Biochemist: The target is a universal stress protein from Weissella: MYKHILVPVDGSDISKHIFDQAVEIGQYLNIDKMTLLYVYEEHVISTPDHGVIYDVNRRDLSMESAKKKLEELKATTKADFTIETVVVEGDPRSLIGEKYPEDEGVDLIVMGATGKGNLERLLLGSVAQHVAKHAEVDTFLVR

The starting minibinder is: MKVELMISLIRKLLPNNPDIKIFEEIEEDEETGKKRIQDIIIVATGEDGKEFYIVYINLKREEQ

Folding the sequences together gives this model.
Amino acid sequence: MYKHILVPVDGSDISKHIFDQAVEIGQYLNIDKMTLLYVYEEHVISTPDHGVIYDVNRRDLSMESAKKKLEELKATTKADFTIETVVVEGDPRSLIGEKYPEDEGVDLIVMGATGKGNLERLLLGSVAQHVAKHAEVDTFLVR
Amino acid sequence: MKVELMISLIRKLLPNNPDIKIFEEIEEDEETGKKRIQDIIIVATGEDGKEFYIVYINLKREEQ
């Protein structure tokens, strides 16, 4: 049925909870592989007159630090399937919802319903909304 | 079938009698007016309200 779960995490306080839920889901579904994915975002400022401006001074996490955190999450559990850690740079909406699943054969996305802290506790985060609307694979949102 | 599989999974994740609701997302072809179910959406809430899940099952892929 499902073979490859993608688990995007954003380094927020709930990443461990999301990962633990995803592992339980993957075990129940007897998957082959899980990919822990951190998308290293470009921080840009858009203006009506000037388009997109890349803000090099605002970063939540370095790519090295992100990879280390993913490896630390992986080390907290044992699973009957392969767990891979991946850091990519780009737009999380299109990468998580469209490009990565198509390129790598993902058939289920398991991700947090809200992003970056608890700001939208009862509402879907913008990445989750995009993924739910545009992904061609099934999506399992967790809180 | 996927819907039943996902409901069984949710009951394992939320063993204390979760509130489960199922919705169908319908897409209409604006040129022809034809309607089809694009997604099945399962919304499940734990008894204490702290955990919830939303599952989107994409039916376009299943047709192939």

Structural biologist: All structures and effects here are computed, from predicted models assessed at the interface, and none is measured.

Biochemist: What does K2->R/K12->Y do in the binder's first helix?

Structural biologist: The predicted effect is positive, making this the best design so far. R2 keeps the salt bridge to target D138 and also rests against that residue. Y12 reaches target E24 as well as Y28, which the lysine already touched. Both may add buried surface, but their contributions can't be separated.

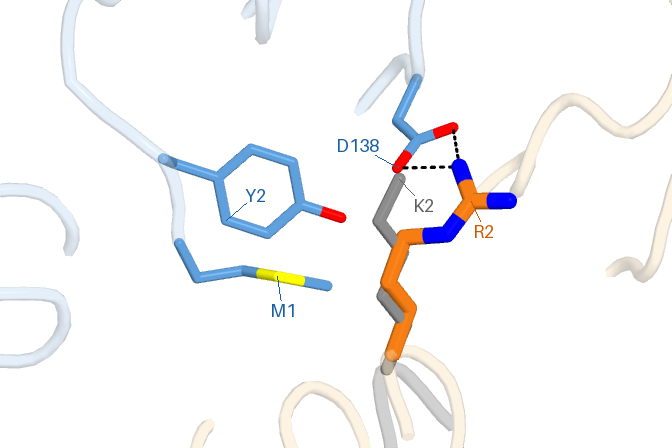
Binder K2->R near target M1, Y2 and D138, with the old side chain gray, the new one orange and target residues blue. Each close-up shows one of several predicted models, with close polar atoms joined by dashes; the text counts only contacts that most of the models share.

Biochemist: On top of that, what about L9->Q/I54->V/V55->I/R61->L?

Structural biologist: It ranks worse, so we drop it. Binder L9 lies against target I25, Y28, L29 and F140; glutamine loses L29 and brings a polar group into that greasy patch. In the binder's tail, L61 gives up the salt bridge to target E136. Either could hurt, while strand positions 54 and 55 keep their partners.

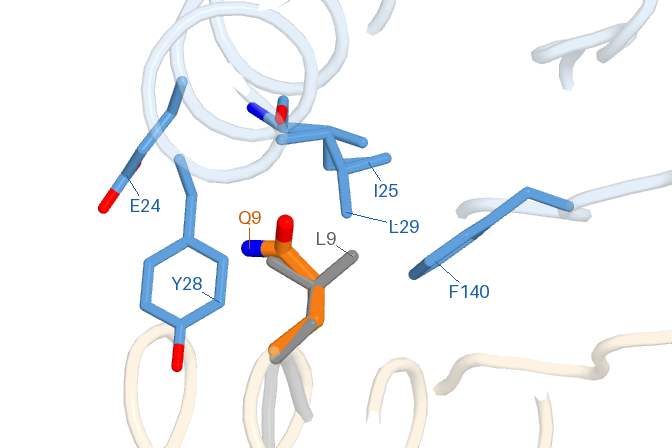
Binder L9->Q near target I25, Y28, L29 and F140.

Biochemist: And L13->Y/V55->A?

Structural biologist: That scores far below the best design so far, with no reliable placement on the target. Binder L13 touched target E24, I25 and F140, and V55 touched F140. Enlarging one while shrinking the other may spoil the fit there.

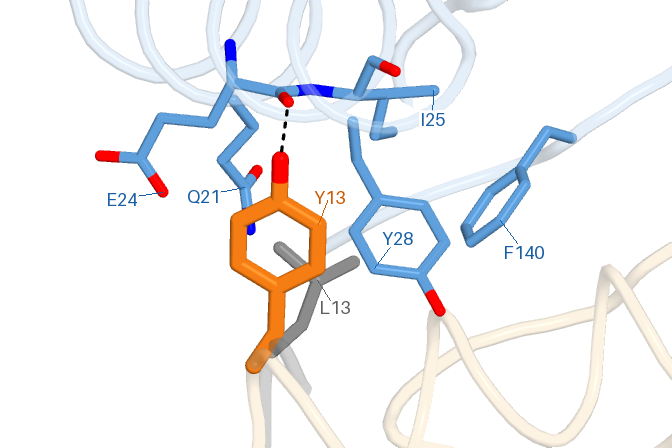
Binder L13->Y near target E24, I25 and F140.

Biochemist: What happens with Y53->F, in the binder's third strand?

Structural biologist: The ranking hardly moves, and it isn't kept. The hydrogen bond to target Q21 goes, but the ring still sits against Q21, F140 and V142, suggesting that the hydroxyl is dispensable.

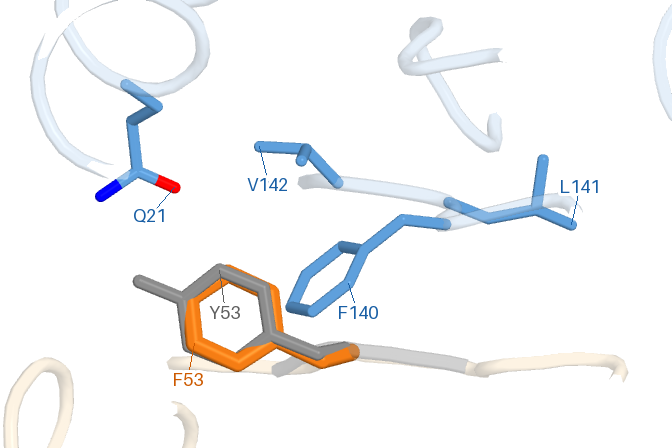
Binder Y53->F near target Q21, F140 and V142.

Biochemist: How does S8->I fare, back in the helix?

Structural biologist: It is expected to be a stronger binder and becomes the best design so far. Serine and isoleucine both only graze target Y28, so direct contact doesn't explain the gain. Elsewhere, binder Y56 picks up target T139, while R2 keeps only its salt bridge with D138.

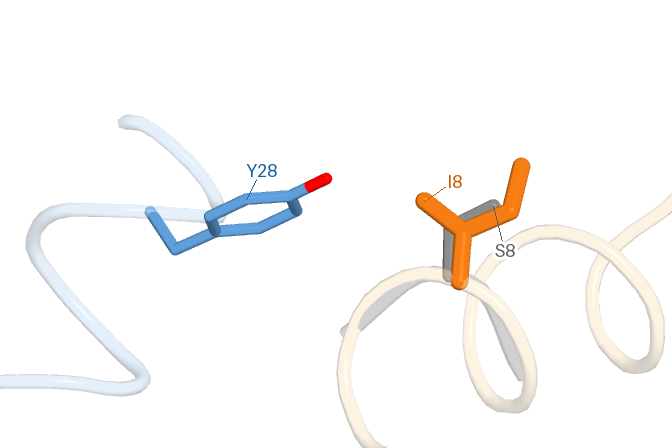
Binder S8->I beside target Y28.

Biochemist: What about N58->D, in the third strand?

Structural biologist: The predicted effect is negative, so asparagine stays. Its side chain donates a hydrogen bond to the backbone of target A135, which aspartate cannot do. The other local contacts survive, but a negative charge near target E136 and D138 is probably unwelcome too.

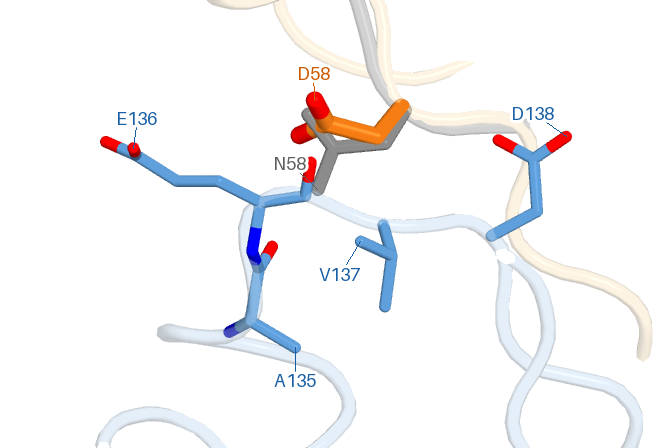
Binder N58->D near target A135, E136, V137 and D138.

Biochemist: Next is Q38->R/F52->M.

Structural biologist: It scores about level, so neither mutation is adopted. R38, in the binder's second strand, makes new hydrogen bonds to the backbone of target K133 and A135. M52 keeps its backbone pairing with target R143 but loses L122, while binder K50 and E51 gain target E120. Extra contacts bring no net benefit here.

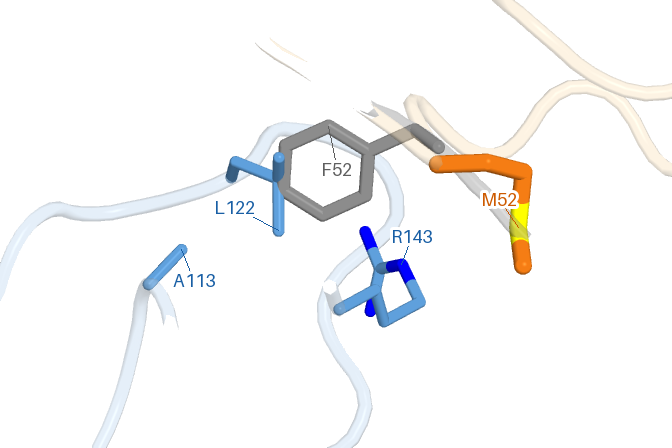
Binder F52->M near target A113, L122 and R143.

Biochemist: And R2->M/Y53->R/I54->V/I57->R?

Structural biologist: This is predicted to bind far worse, and the binder shifts. M2 loses the salt bridge to target D138. R53 takes over the backbone pairing with target L141 from position 54, V54 moves onto F140, and R57 bonds to the target backbone around A135. The strand seems to slip by one residue, though no single mutation can be blamed.

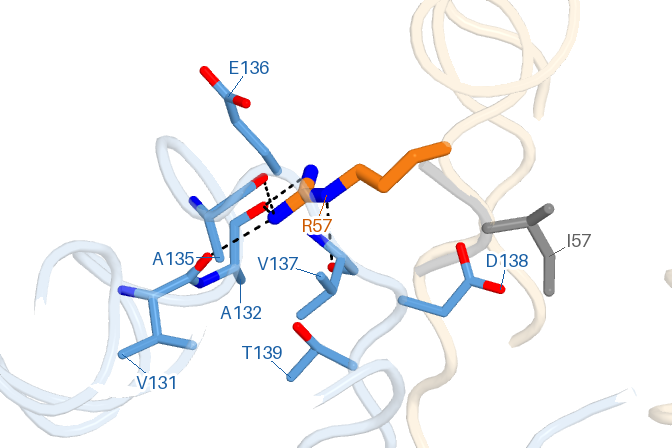
Binder I57->R near target V131, A132, A135, V137 and D138.

Biochemist: What comes of I8->V/L9->E/L13->F/I57->A?

Structural biologist: It ranks far worse, and the model can't settle on a binding position. Glutamate at 9 would put a charge into the hydrophobic patch around target I25 and L29, a plausible cause. But the design also enlarges binder L13, which touched target E24 and I25, and trims I8 and I57, beside Y28 and D138.

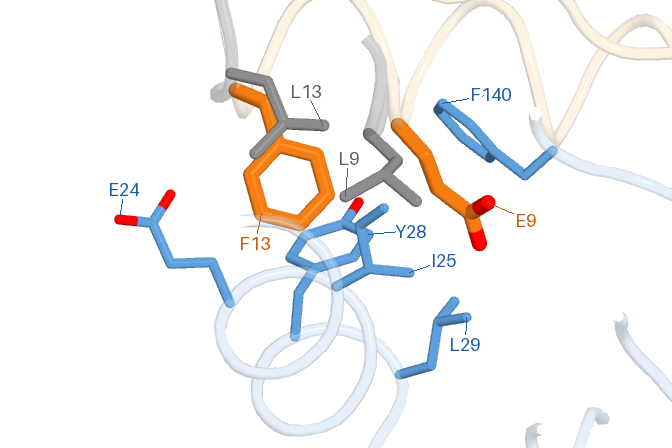
Binder L9->E/L13->F near target E24, I25, Y28, L29 and F140.

Biochemist: How about N58->R alone?

Structural biologist: The predicted effect is strongly negative, leaving no trustworthy complex. Asparagine nestles against the target loop from A135 to D138, where arginine is probably too long. Since aspartate also loses ground, the site seems to favor a compact, neutral hydrogen-bond donor.

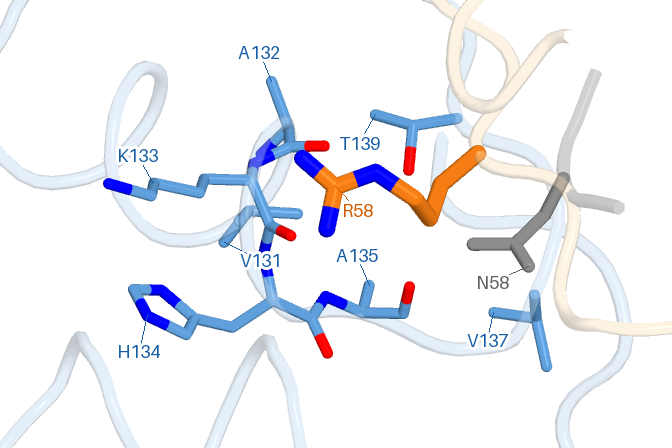
Binder N58->R laid onto the earlier design's pose, near target A132, A135 and V137.

Biochemist: And I10->R/I57->K?

Structural biologist: That also scores far below the best design so far, without a dependable pose. Binder I10 only brushed target F140, and I57 lay against D138. Such modest contacts explain little; the new charges might instead disturb the binder's own core.

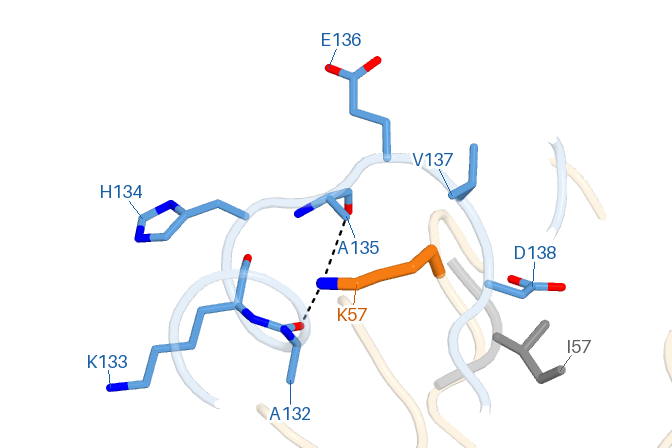
Binder I57->K near target E136, V137 and D138.

Biochemist: What does Y12->K/F52->I do?

Structural biologist: It is expected to be a weaker binder, so we set it aside. Returning to lysine gives up target E24. I52 retains the backbone pairing with target R143 but loses the side-chain contacts with it and L122. Either loss could contribute.

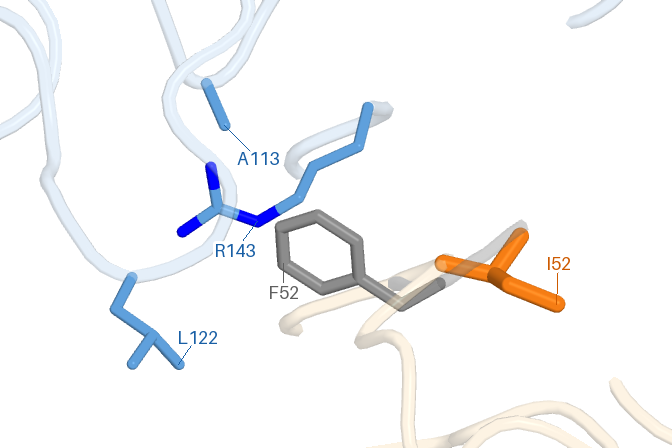
Binder F52->I near target A113, L122 and R143.

Biochemist: What about I54->T, mid-strand?

Structural biologist: It ranks worse, and isoleucine stays. Threonine still pairs with and touches target L141, so the contacts show no clear loss. Presumably a smaller, polar side chain covers that leucine less well.

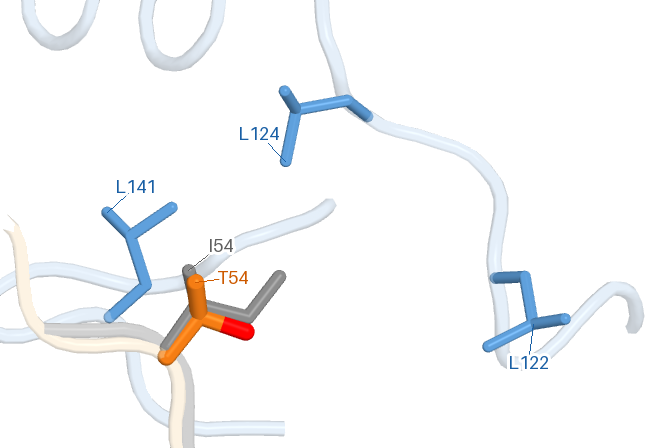
Binder I54->T near target L122, L124 and L141.

Biochemist: And D39->N/T45->I/F52->M/Y53->F?

Structural biologist: This is predicted to bind better, and all four carry forward in the best design so far. In the binder's second strand, position 39 still only skims target A132, and 45 has no lasting contact. M52 loses target L122 and F53 the hydrogen bond to Q21. Meanwhile, binder K50 and E51 engage target R143, and K60 bonds to the backbone of K133. F53 was neutral alone, as was M52 alongside R38, so the source of the gain is unclear.

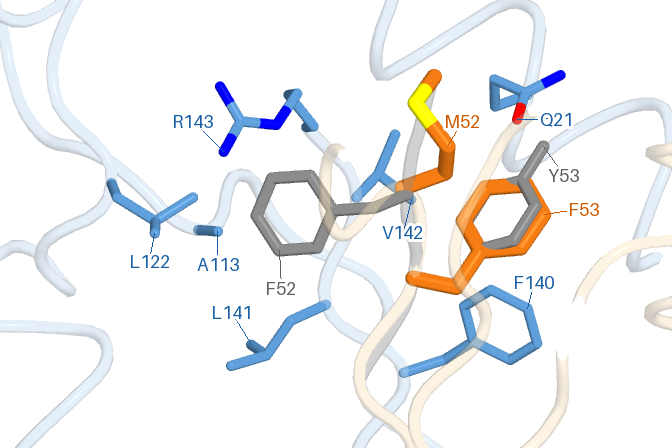
Binder F52->M/Y53->F near target Q21, L122, F140, V142 and R143.

Biochemist: From there, what does I57->V change?

Structural biologist: The predicted effect is neutral, so it isn't kept. Isoleucine lightly touches target Y2 and D138, and valine only D138. The extra methyl group seems to matter little.

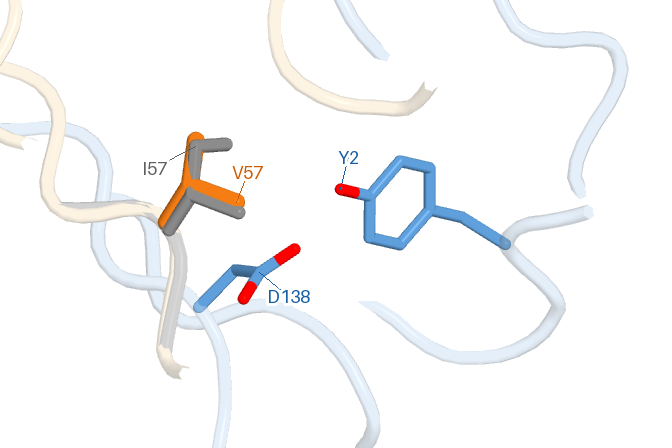
Binder I57->V near target Y2 and D138.

Biochemist: And R61->K, in the tail?

Structural biologist: It ranks about the same, and arginine remains. Lysine loses the salt bridge to target E102 but keeps the one to E136, suggesting that either positive side chain will serve.

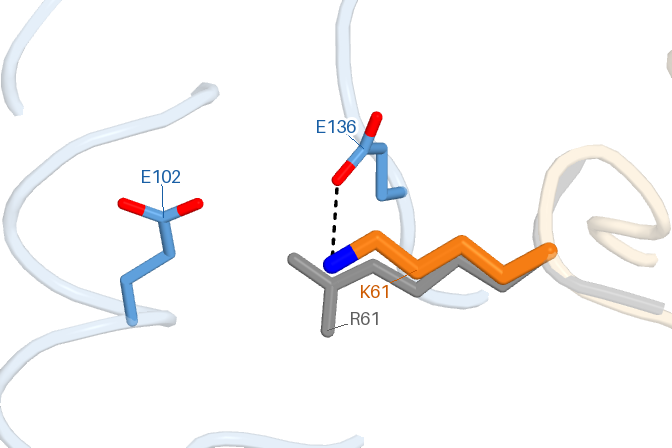
Binder R61->K near target E102 and E136.

Biochemist: How does I57->V/K60->F do?

Structural biologist: It scores below the best design so far. Since V57 alone was neutral, F60 is the likely cause. Phenylalanine cannot replace lysine's hydrogen bonds to the backbone of target K133 and A135, and binder R61 also loses its salt bridge to E136.

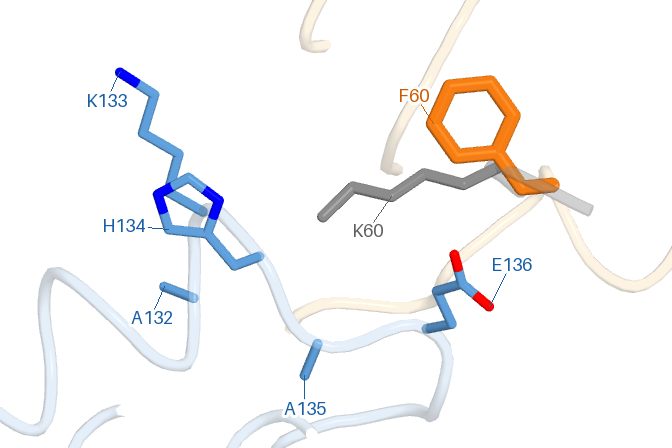
Binder K60->F near target K133, A135 and E136.

Biochemist: What about Y12->H?

Structural biologist: The score is essentially unchanged, so tyrosine stays. Histidine keeps target Y28 but lets go of E24, hinting that a ring against Y28 matters more than reaching E24.

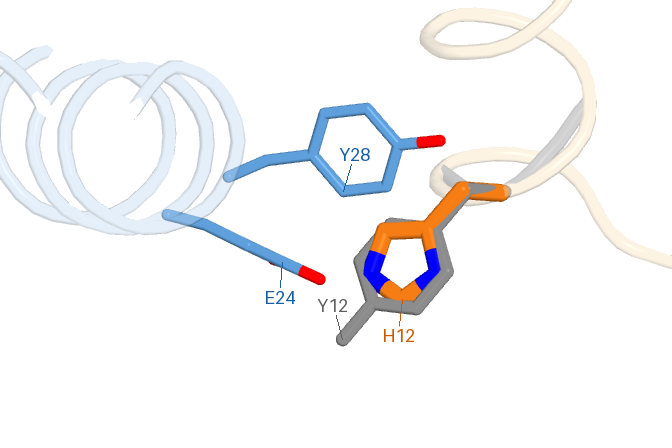
Binder Y12->H near target E24 and Y28.

Biochemist: Which design is best overall?

Structural biologist: The one carrying K2->R/S8->I/K12->Y/D39->N/T45->I/F52->M/Y53->F, which is predicted to bind far better than the start: MRVELMIILIRYLLPNNPDIKIFEEIEEDEETGKKRIQNIIIVAIGEDGKEMFIVYINLKREEQ

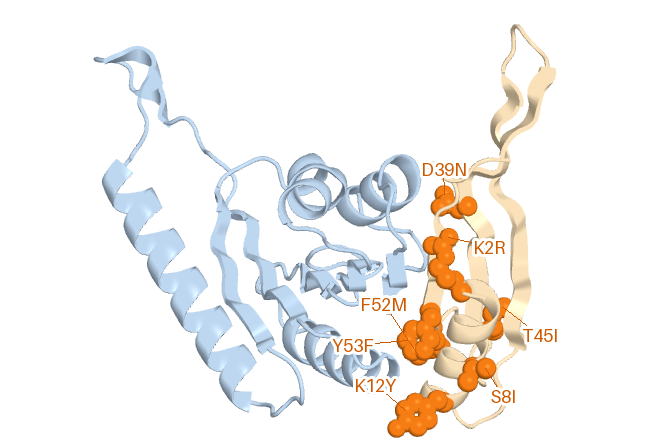
The final complex, with the target pale blue, the binder pale orange and side chains that differ from the start as orange spheres.

Biochemist: So what does this target want from a binder?

Structural biologist: The predictions favor a strand pairing with the target's backbone at T139, L141 and R143, alongside a helix covering its hydrophobic patch at I25, Y28, L29 and F140. On the binder's strand, they favor an aromatic ring at 53, hydrophobic I54 and V55, Y56 against target A132 and L141, and asparagine at 58. On the helix, they favor leucines at 9 and 13, isoleucine over serine at 8, and probably a ring at 12. Positive side chains at binder positions 2, 60 and 61 suit target D138, the backbone around K133, and E136, respectively.

They disfavor a charge at binder position 58, threonine at 54 and phenylalanine at 60. Polar residues at 9, larger rings at 13 and positive charges at 10 or 57 also look risky, though those appear only alongside other mutations.